Designing a nanobody against a cupin domain-containing protein

Our target is a cupin domain-containing protein from Bacteroidota: MGDAFLTPLVAKDHNNNFSAGSVMFEPGARTNWHTHPSGQVLLVIEGNGIYQEKGKQAQAIKKGDVVNIPEDIEHWDGATASSALICRKL

Our starting nanobody, numbered sequentially along its chain, is: QVQLVESGGGLVQAGGSLRLSCAASGRTSGIIIMGWFRQAPGKEREFVAVVYRKSGATDYAHSVKGRFTISRDNAKNTVYLQMNSLKPEDTAVYYCAVIVKTPTPRALLYWGQGTQVTVSS

Every structure and binding outcome here comes from a model, and none is measured.

We begin by changing the nanobody's Val50 to Leu and Pro105 to Met, and predicted binding is reduced. In the starting design, our current lead, Val50 in CDR2 rests against the target's Leu90, while Pro105 in CDR3 makes a backbone hydrogen bond with the target's Asn68. The mutant has no reliable pose. Leucine may crowd its neighbor, or losing proline may slacken the loop.

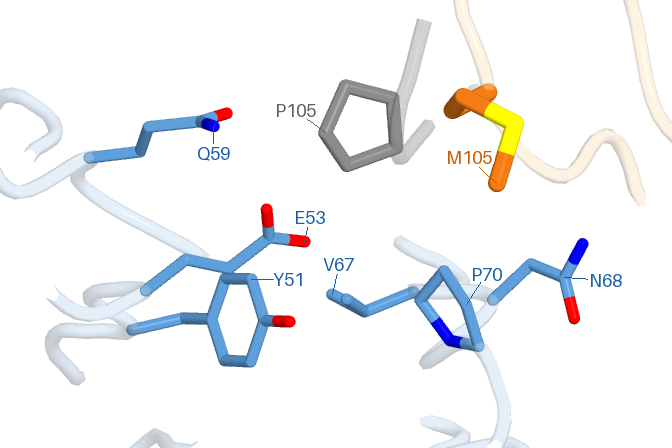
Pro105 to Met, overlaid on the lead's pose near the target's Tyr51 and Asn68, with the old side chain gray, the new one orange and target residues blue. Only one of the repeated predictions is pictured each time, with dashes for its possible hydrogen bonds; the discussion ignores those that don't recur across predictions.

Now take Ile33 to Tyr with Ala107 to Val. Per the model, binding moves sharply downward, and the complex is uncertain. Ile33 in CDR1 normally touches the target's Val41 and Leu90. Ala107 in CDR3 lies against the target's Val66, a strand residue, and hydrogen-bonds to it backbone to backbone. Both swaps add bulk to what may be snug sites.

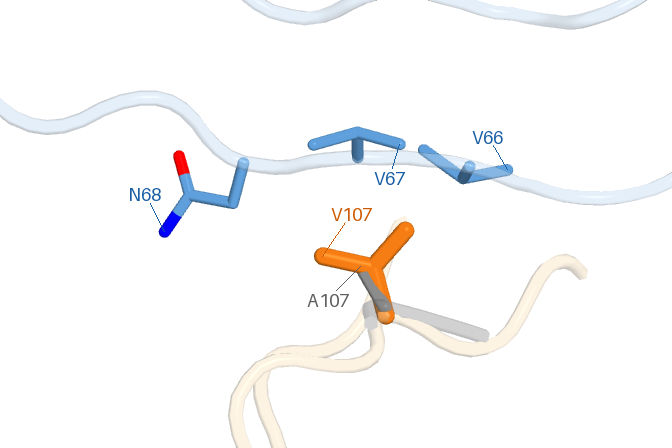
Ala107 to Val, overlaid on the lead's pose beside the target's Val66, Val67 and Asn68.

On its own, Ala107 to Gly loosens predicted binding. Glycine could still make the backbone bond, but it lacks the methyl group to set against the target's Val66, and it makes the loop more flexible. Either could be why no dependable pose emerges.

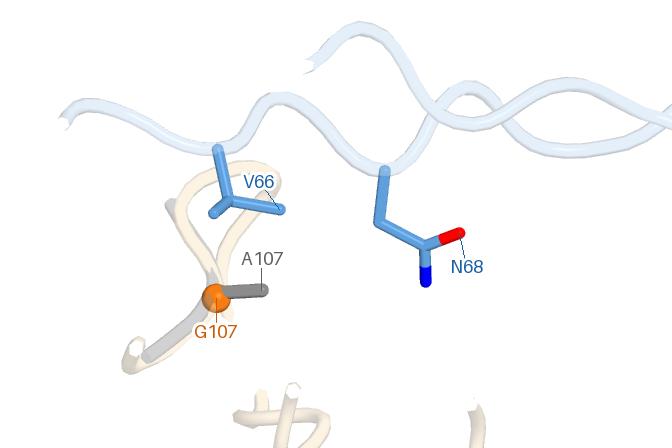
Ala107 to Gly, with the target's Val66 and Asn68.

With Asp59 to Val and Ala107 to Trp applied, binding is presumably reduced. Asp59 in CDR2 sits against Ala20 in a target loop, and valine removes its charge. Tryptophan puts a double ring where a methyl met the target's Val66. We get no trustworthy pose to help divide the blame.

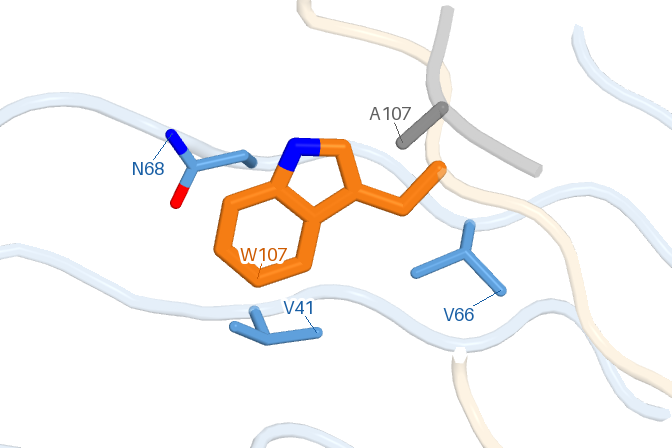
Ala107 to Trp, with the target's Val41, Val66 and Asn68.

After Leu109 to Ile, modelled binding moves neither up nor down to speak of. This CDR3 residue touches the target's Val66 before and after, so the contact seems to accept either hydrophobic shape. We keep leucine.

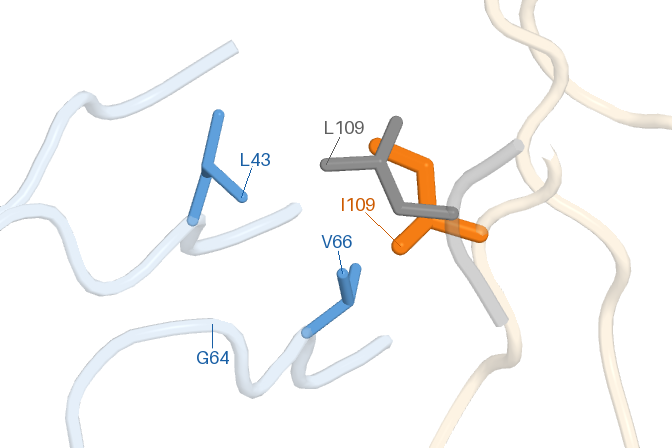
Leu109 to Ile, with the target's Leu43, Gly64 and Val66.

Engineered into the current lead, Asp59 to Ser and Leu109 to Tyr roughly preserve predicted binding. Tyr109 keeps the target's Val66 and also reaches its Leu6 and Leu43, while Ser59 leaves the target's Ala20 and only grazes Leu90. The pose shifts, and the nanobody's Tyr52 gains a hydrogen bond to the backbone of the target's Val41. Gains and losses may cancel, and neither swap is kept.

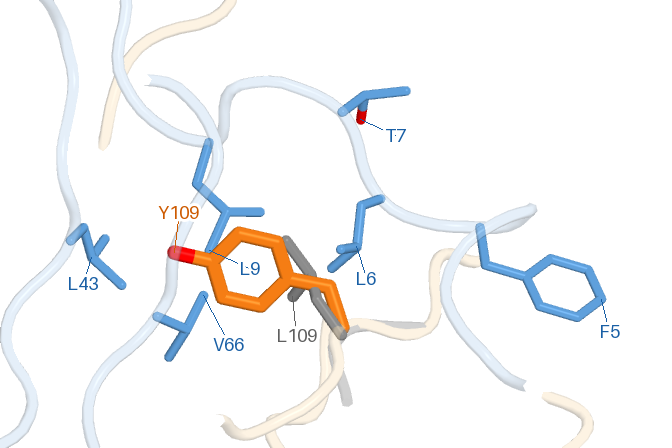
Leu109 to Tyr, with the old binder overlaid on the new pose, near the target's Leu6, Leu43 and Val66.

With Pro105 to Ser and Arg106 to Ser, we expect weaker binding. In the lead, Arg106 in CDR3 forms a salt bridge with the target's Asp65 and a hydrogen bond to the backbone of its Ala60. Serine has far less reach, and the loop also gives up proline's stiffness beside the target's Asn68. The model cannot settle on a pose.

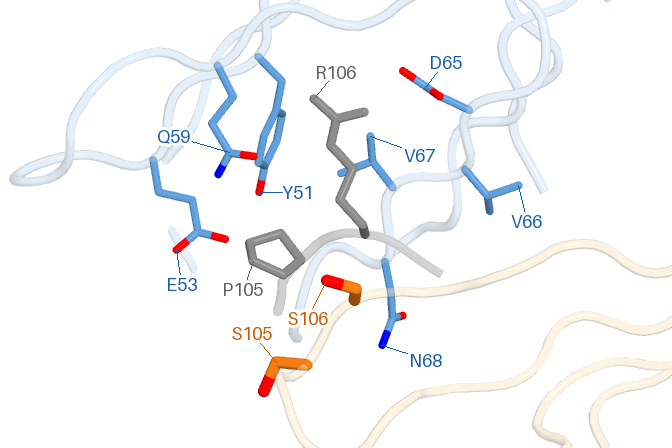
Pro105 to Ser and Arg106 to Ser, overlaid on the lead's pose near the target's Gln59, Asp65 and Asn68.

Next come Ile32 to Ser and Asp59 to Phe, and computed binding drops steeply. Ile32 in CDR1 leans on the target's Asn68, and serine offers much less surface for that. Phenylalanine brings a large ring to the spot beside the target's Ala20. With the placement in doubt, either swap could be responsible.

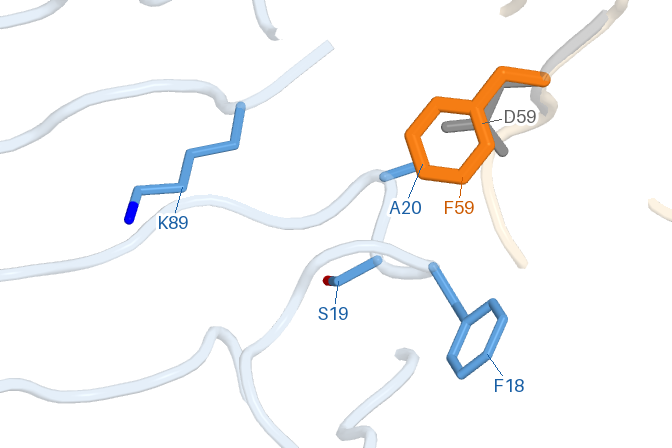
Asp59 to Phe, overlaid on the lead's pose near the target's Phe18, Ser19 and Ala20.

Together, Ile33 to Asp and Asp59 to Asn greatly loosen predicted binding and leave no convincing pose. Asparagine keeps roughly the same shape beside the target's Ala20. Aspartate at 33, though, puts a charge where isoleucine met the target's oily Val41 and Leu90. Burying a charge is costly, so that is the likelier culprit, although it is not tested alone.

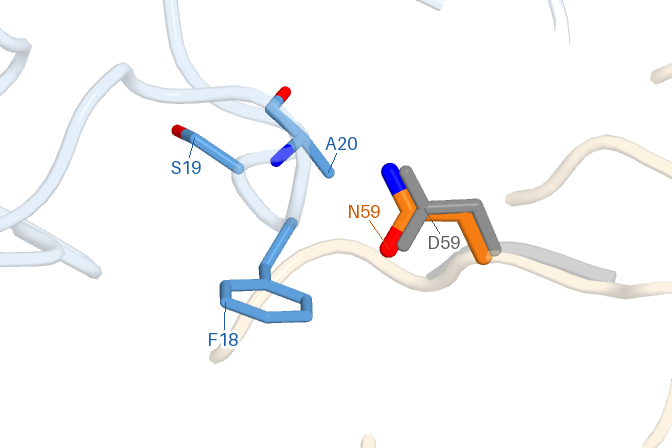
Asp59 to Asn, overlaid on the lead's pose near the target's Phe18, Ser19 and Ala20.

When Asp59 to Asn is paired with Ala107 to Val, binding is presumably reduced. Again the pose is unresolved. Valine may be too wide for alanine's place against the target's Val66, though the lost charge at 59 could matter too. Each swap has appeared in a steeper predicted fall alongside a change at 33, which hints that Ile33 is important.

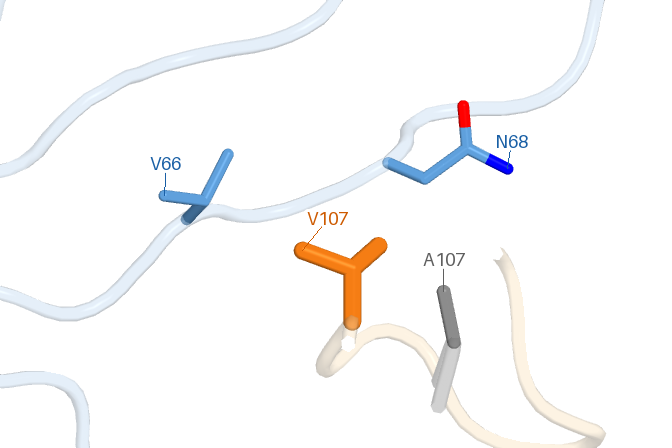
Ala107 to Val, with the target's Val66 and Asn68.

Per the model, Ile32 to Thr by itself moves binding downward. Threonine keeps isoleucine's branching but is shorter and more polar, and the mutant cannot be placed with confidence. The contact with the target's Asn68 appears to benefit from a larger nonpolar side chain, even though asparagine itself is polar.

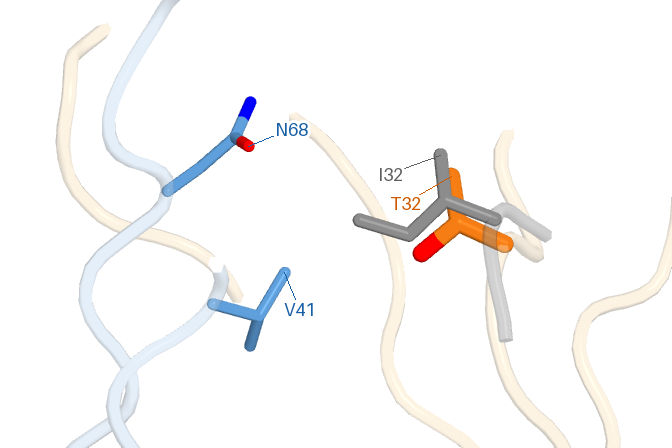
Ile32 to Thr, with the target's Val41 and Asn68.

Swapping Tyr52 to Phe in CDR2 leaves predicted binding about where it was. The ring still lies against the target's Leu90, but the hydrogen bond to that residue's backbone goes with the hydroxyl. That bond apparently adds little, and the lead stands.

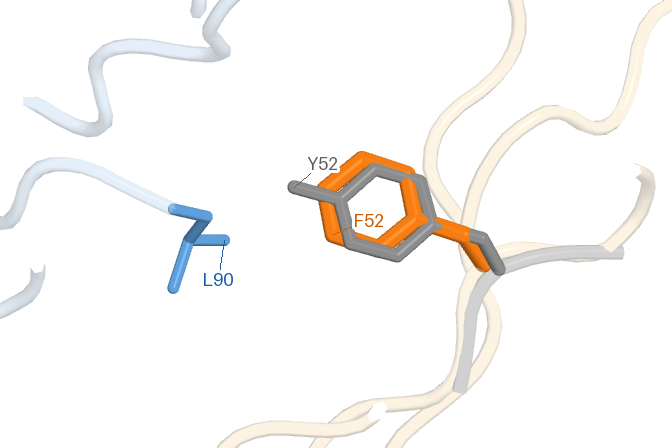
Tyr52 to Phe, with the target's Leu90.

With Pro105 to Leu and Ala107 to His applied, expected binding is reduced, and no clear pose remains. These are the two residues whose backbones pair with the target's Asn68 and Val66. Freeing one and enlarging the other could disturb that pairing.

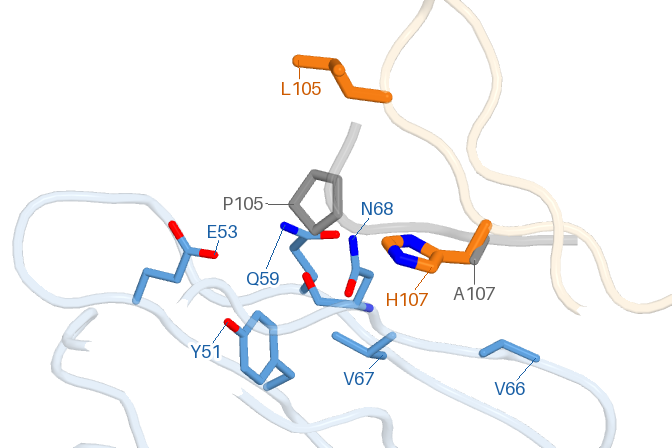
Pro105 to Leu and Ala107 to His, overlaid on the lead's pose near the target's Tyr51, Val66 and Asn68.

Now we try Ala107 to Trp alone, and modelled binding moves far downward. There is no credible pose, and we can infer that a backbone held so close to the target's Val66 leaves little room for the ring. Why the loss is milder when Asp59 to Val accompanies it, the contacts don't say.

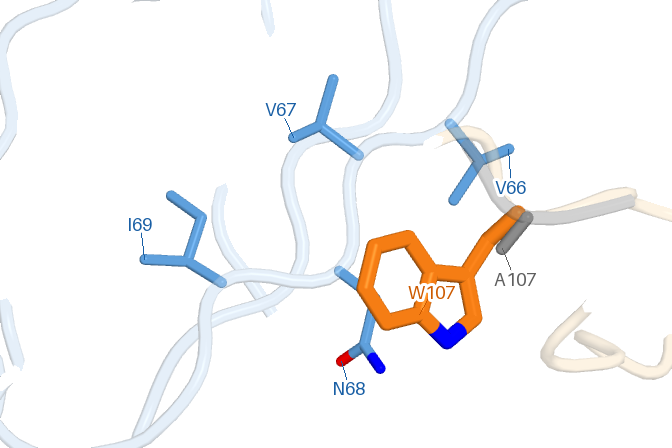
Ala107 to Trp, overlaid on the lead's pose beside the target's Val66, Val67, Asn68 and Ile69.

Introduced together, Gly30 to Ser and Tyr52 to Lys tighten predicted binding. Position 30 in CDR1 has no lasting target contact either way. Lys52 gives up tyrosine's packing and hydrogen bond at the target's Leu90, and merely brushes that residue and Gly39. These changes don't explain the gain, and we cannot credit either swap alone. Both go forward into the new lead, where Asp59 forms a salt bridge with the target's Arg88.

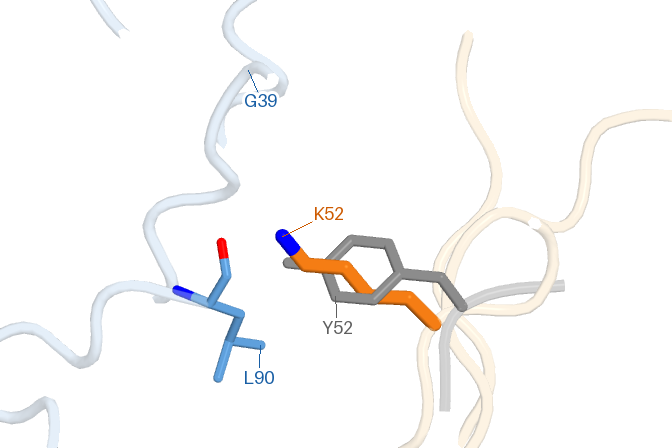
Tyr52 to Lys, with the target's Gly39 and Leu90.

With Asp59 to Tyr and Ala107 to Gly added to this lead, binding is presumably reduced. Tyrosine cannot make the salt bridge to the target's Arg88, and glycine removes the methyl against its Val66. The pose becomes uncertain. Glycine alone is unfavorable in the starting design, so we cannot tell what the salt bridge is worth.

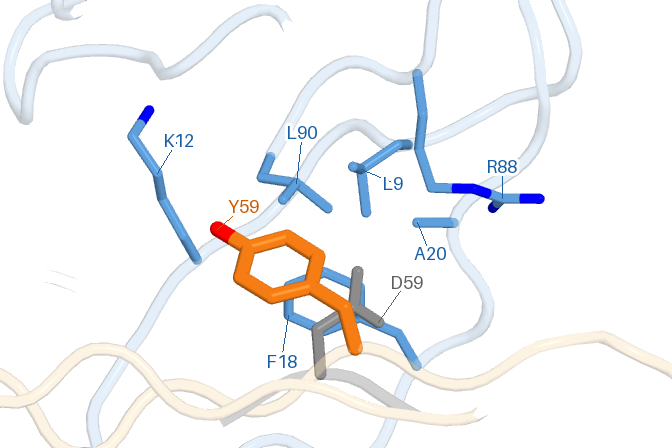
Asp59 to Tyr, near the target's Phe18, Ala20, Arg88 and Leu90.

After Ile99 to Val and Arg106 to Met, computed binding moves upward. In CDR3, Ile99 touches the target's Val41 and Val66, and valine keeps only Val66. Met106 trades arginine's salt bridge and hydrogen bond for packing against the target's Ile61, Asp65 and Val67. Nonpolar packing may serve this patch as well as an ion pair that competes with water. We carry both swaps forward.

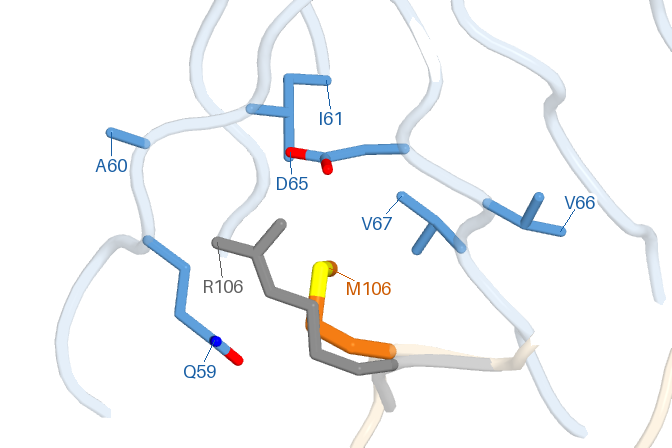
Arg106 to Met, with the target's Ala60, Ile61, Asp65 and Val67.

Built into that lead, Arg53 to Trp and Met106 to Leu strengthen predicted binding. Position 53 in CDR2 holds no steady contact with the target as either residue. Leu106 stays against the target's Asp65 and picks up Gln59, while leaving Ile61 and Val67. Leucine is less flexible and may cost less to hold in place, but the contacts offer no clear explanation. This pair becomes part of the current lead.

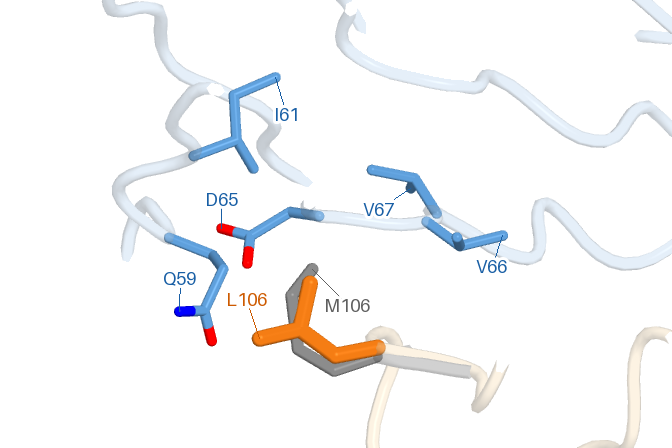
Met106 to Leu, with the target's Gln59, Ile61, Asp65 and Val67.

With Val99 to Ile applied, predicted binding is enhanced, and we keep the swap. Both residues touch the target's Val66, so isoleucine's extra carbon may simply fill the space better. This restores the original residue and suggests that the earlier paired gain came from Met106, although the background has since changed.

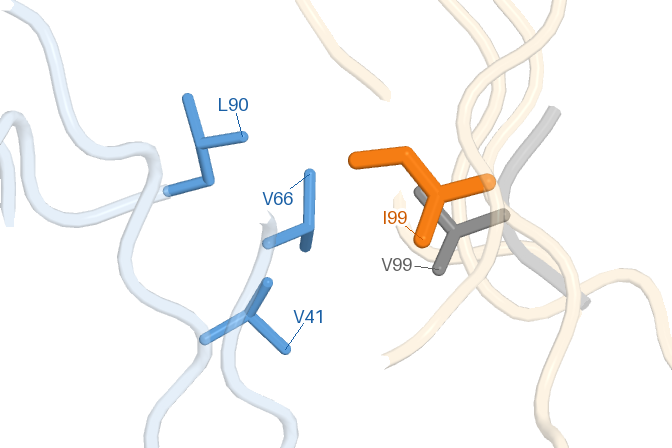
Val99 to Ile, with the target's Val41, Val66 and Leu90.

That mutant is our best design overall, with a confidently modelled interface and far better predicted binding than the start. It carries Gly30 to Ser, Tyr52 to Lys, Arg53 to Trp and Arg106 to Leu.

Its sequence is: QVQLVESGGGLVQAGGSLRLSCAASGRTSSIIIMGWFRQAPGKEREFVAVVKWKSGATDYAHSVKGRFTISRDNAKNTVYLQMNSLKPEDTAVYYCAVIVKTPTPLALLYWGQGTQVTVSS

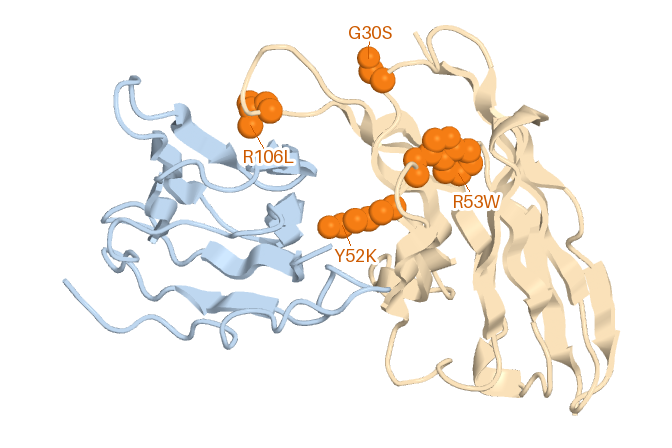
The final complex, with the target pale blue, the nanobody pale orange and the side chains that differ from the start as orange spheres.

So what does this target want? The predictions favor a CDR3 that pairs its backbone with the target's strand at Val66 and Asn68. That means alanine at 107, where both glycine and tryptophan fare worse, and probably proline at 105, which also touches the target's Tyr51 but is never changed alone. Around the target's Val66 they favor hydrophobic side chains, with isoleucine over valine at 99 and either leucine or isoleucine at 109. At 106, the best design has leucine against the target's Gln59, with no salt bridge needed.

In CDR1, the predictions favor Ile32 against the target's Asn68 and Ile33 against its Val41 and Leu90. The framework's Phe37 meets the target's Leu43, and Phe47 meets its Arg88 and Leu90, though neither is varied. In CDR2, Lys52 ends up against the target's Phe18. Asp59 touches that ring too, hydrogen-bonds to the backbone of the target's Ala20 and pairs with its Arg88, so an acid looks suitable there, though serine is tolerated in one mutant. Ser30 and Trp53 have no established role. What the predictions discourage is changing the size of residue 107, putting a small polar residue at 32 and, less certainly, placing a charge or a large ring at 33.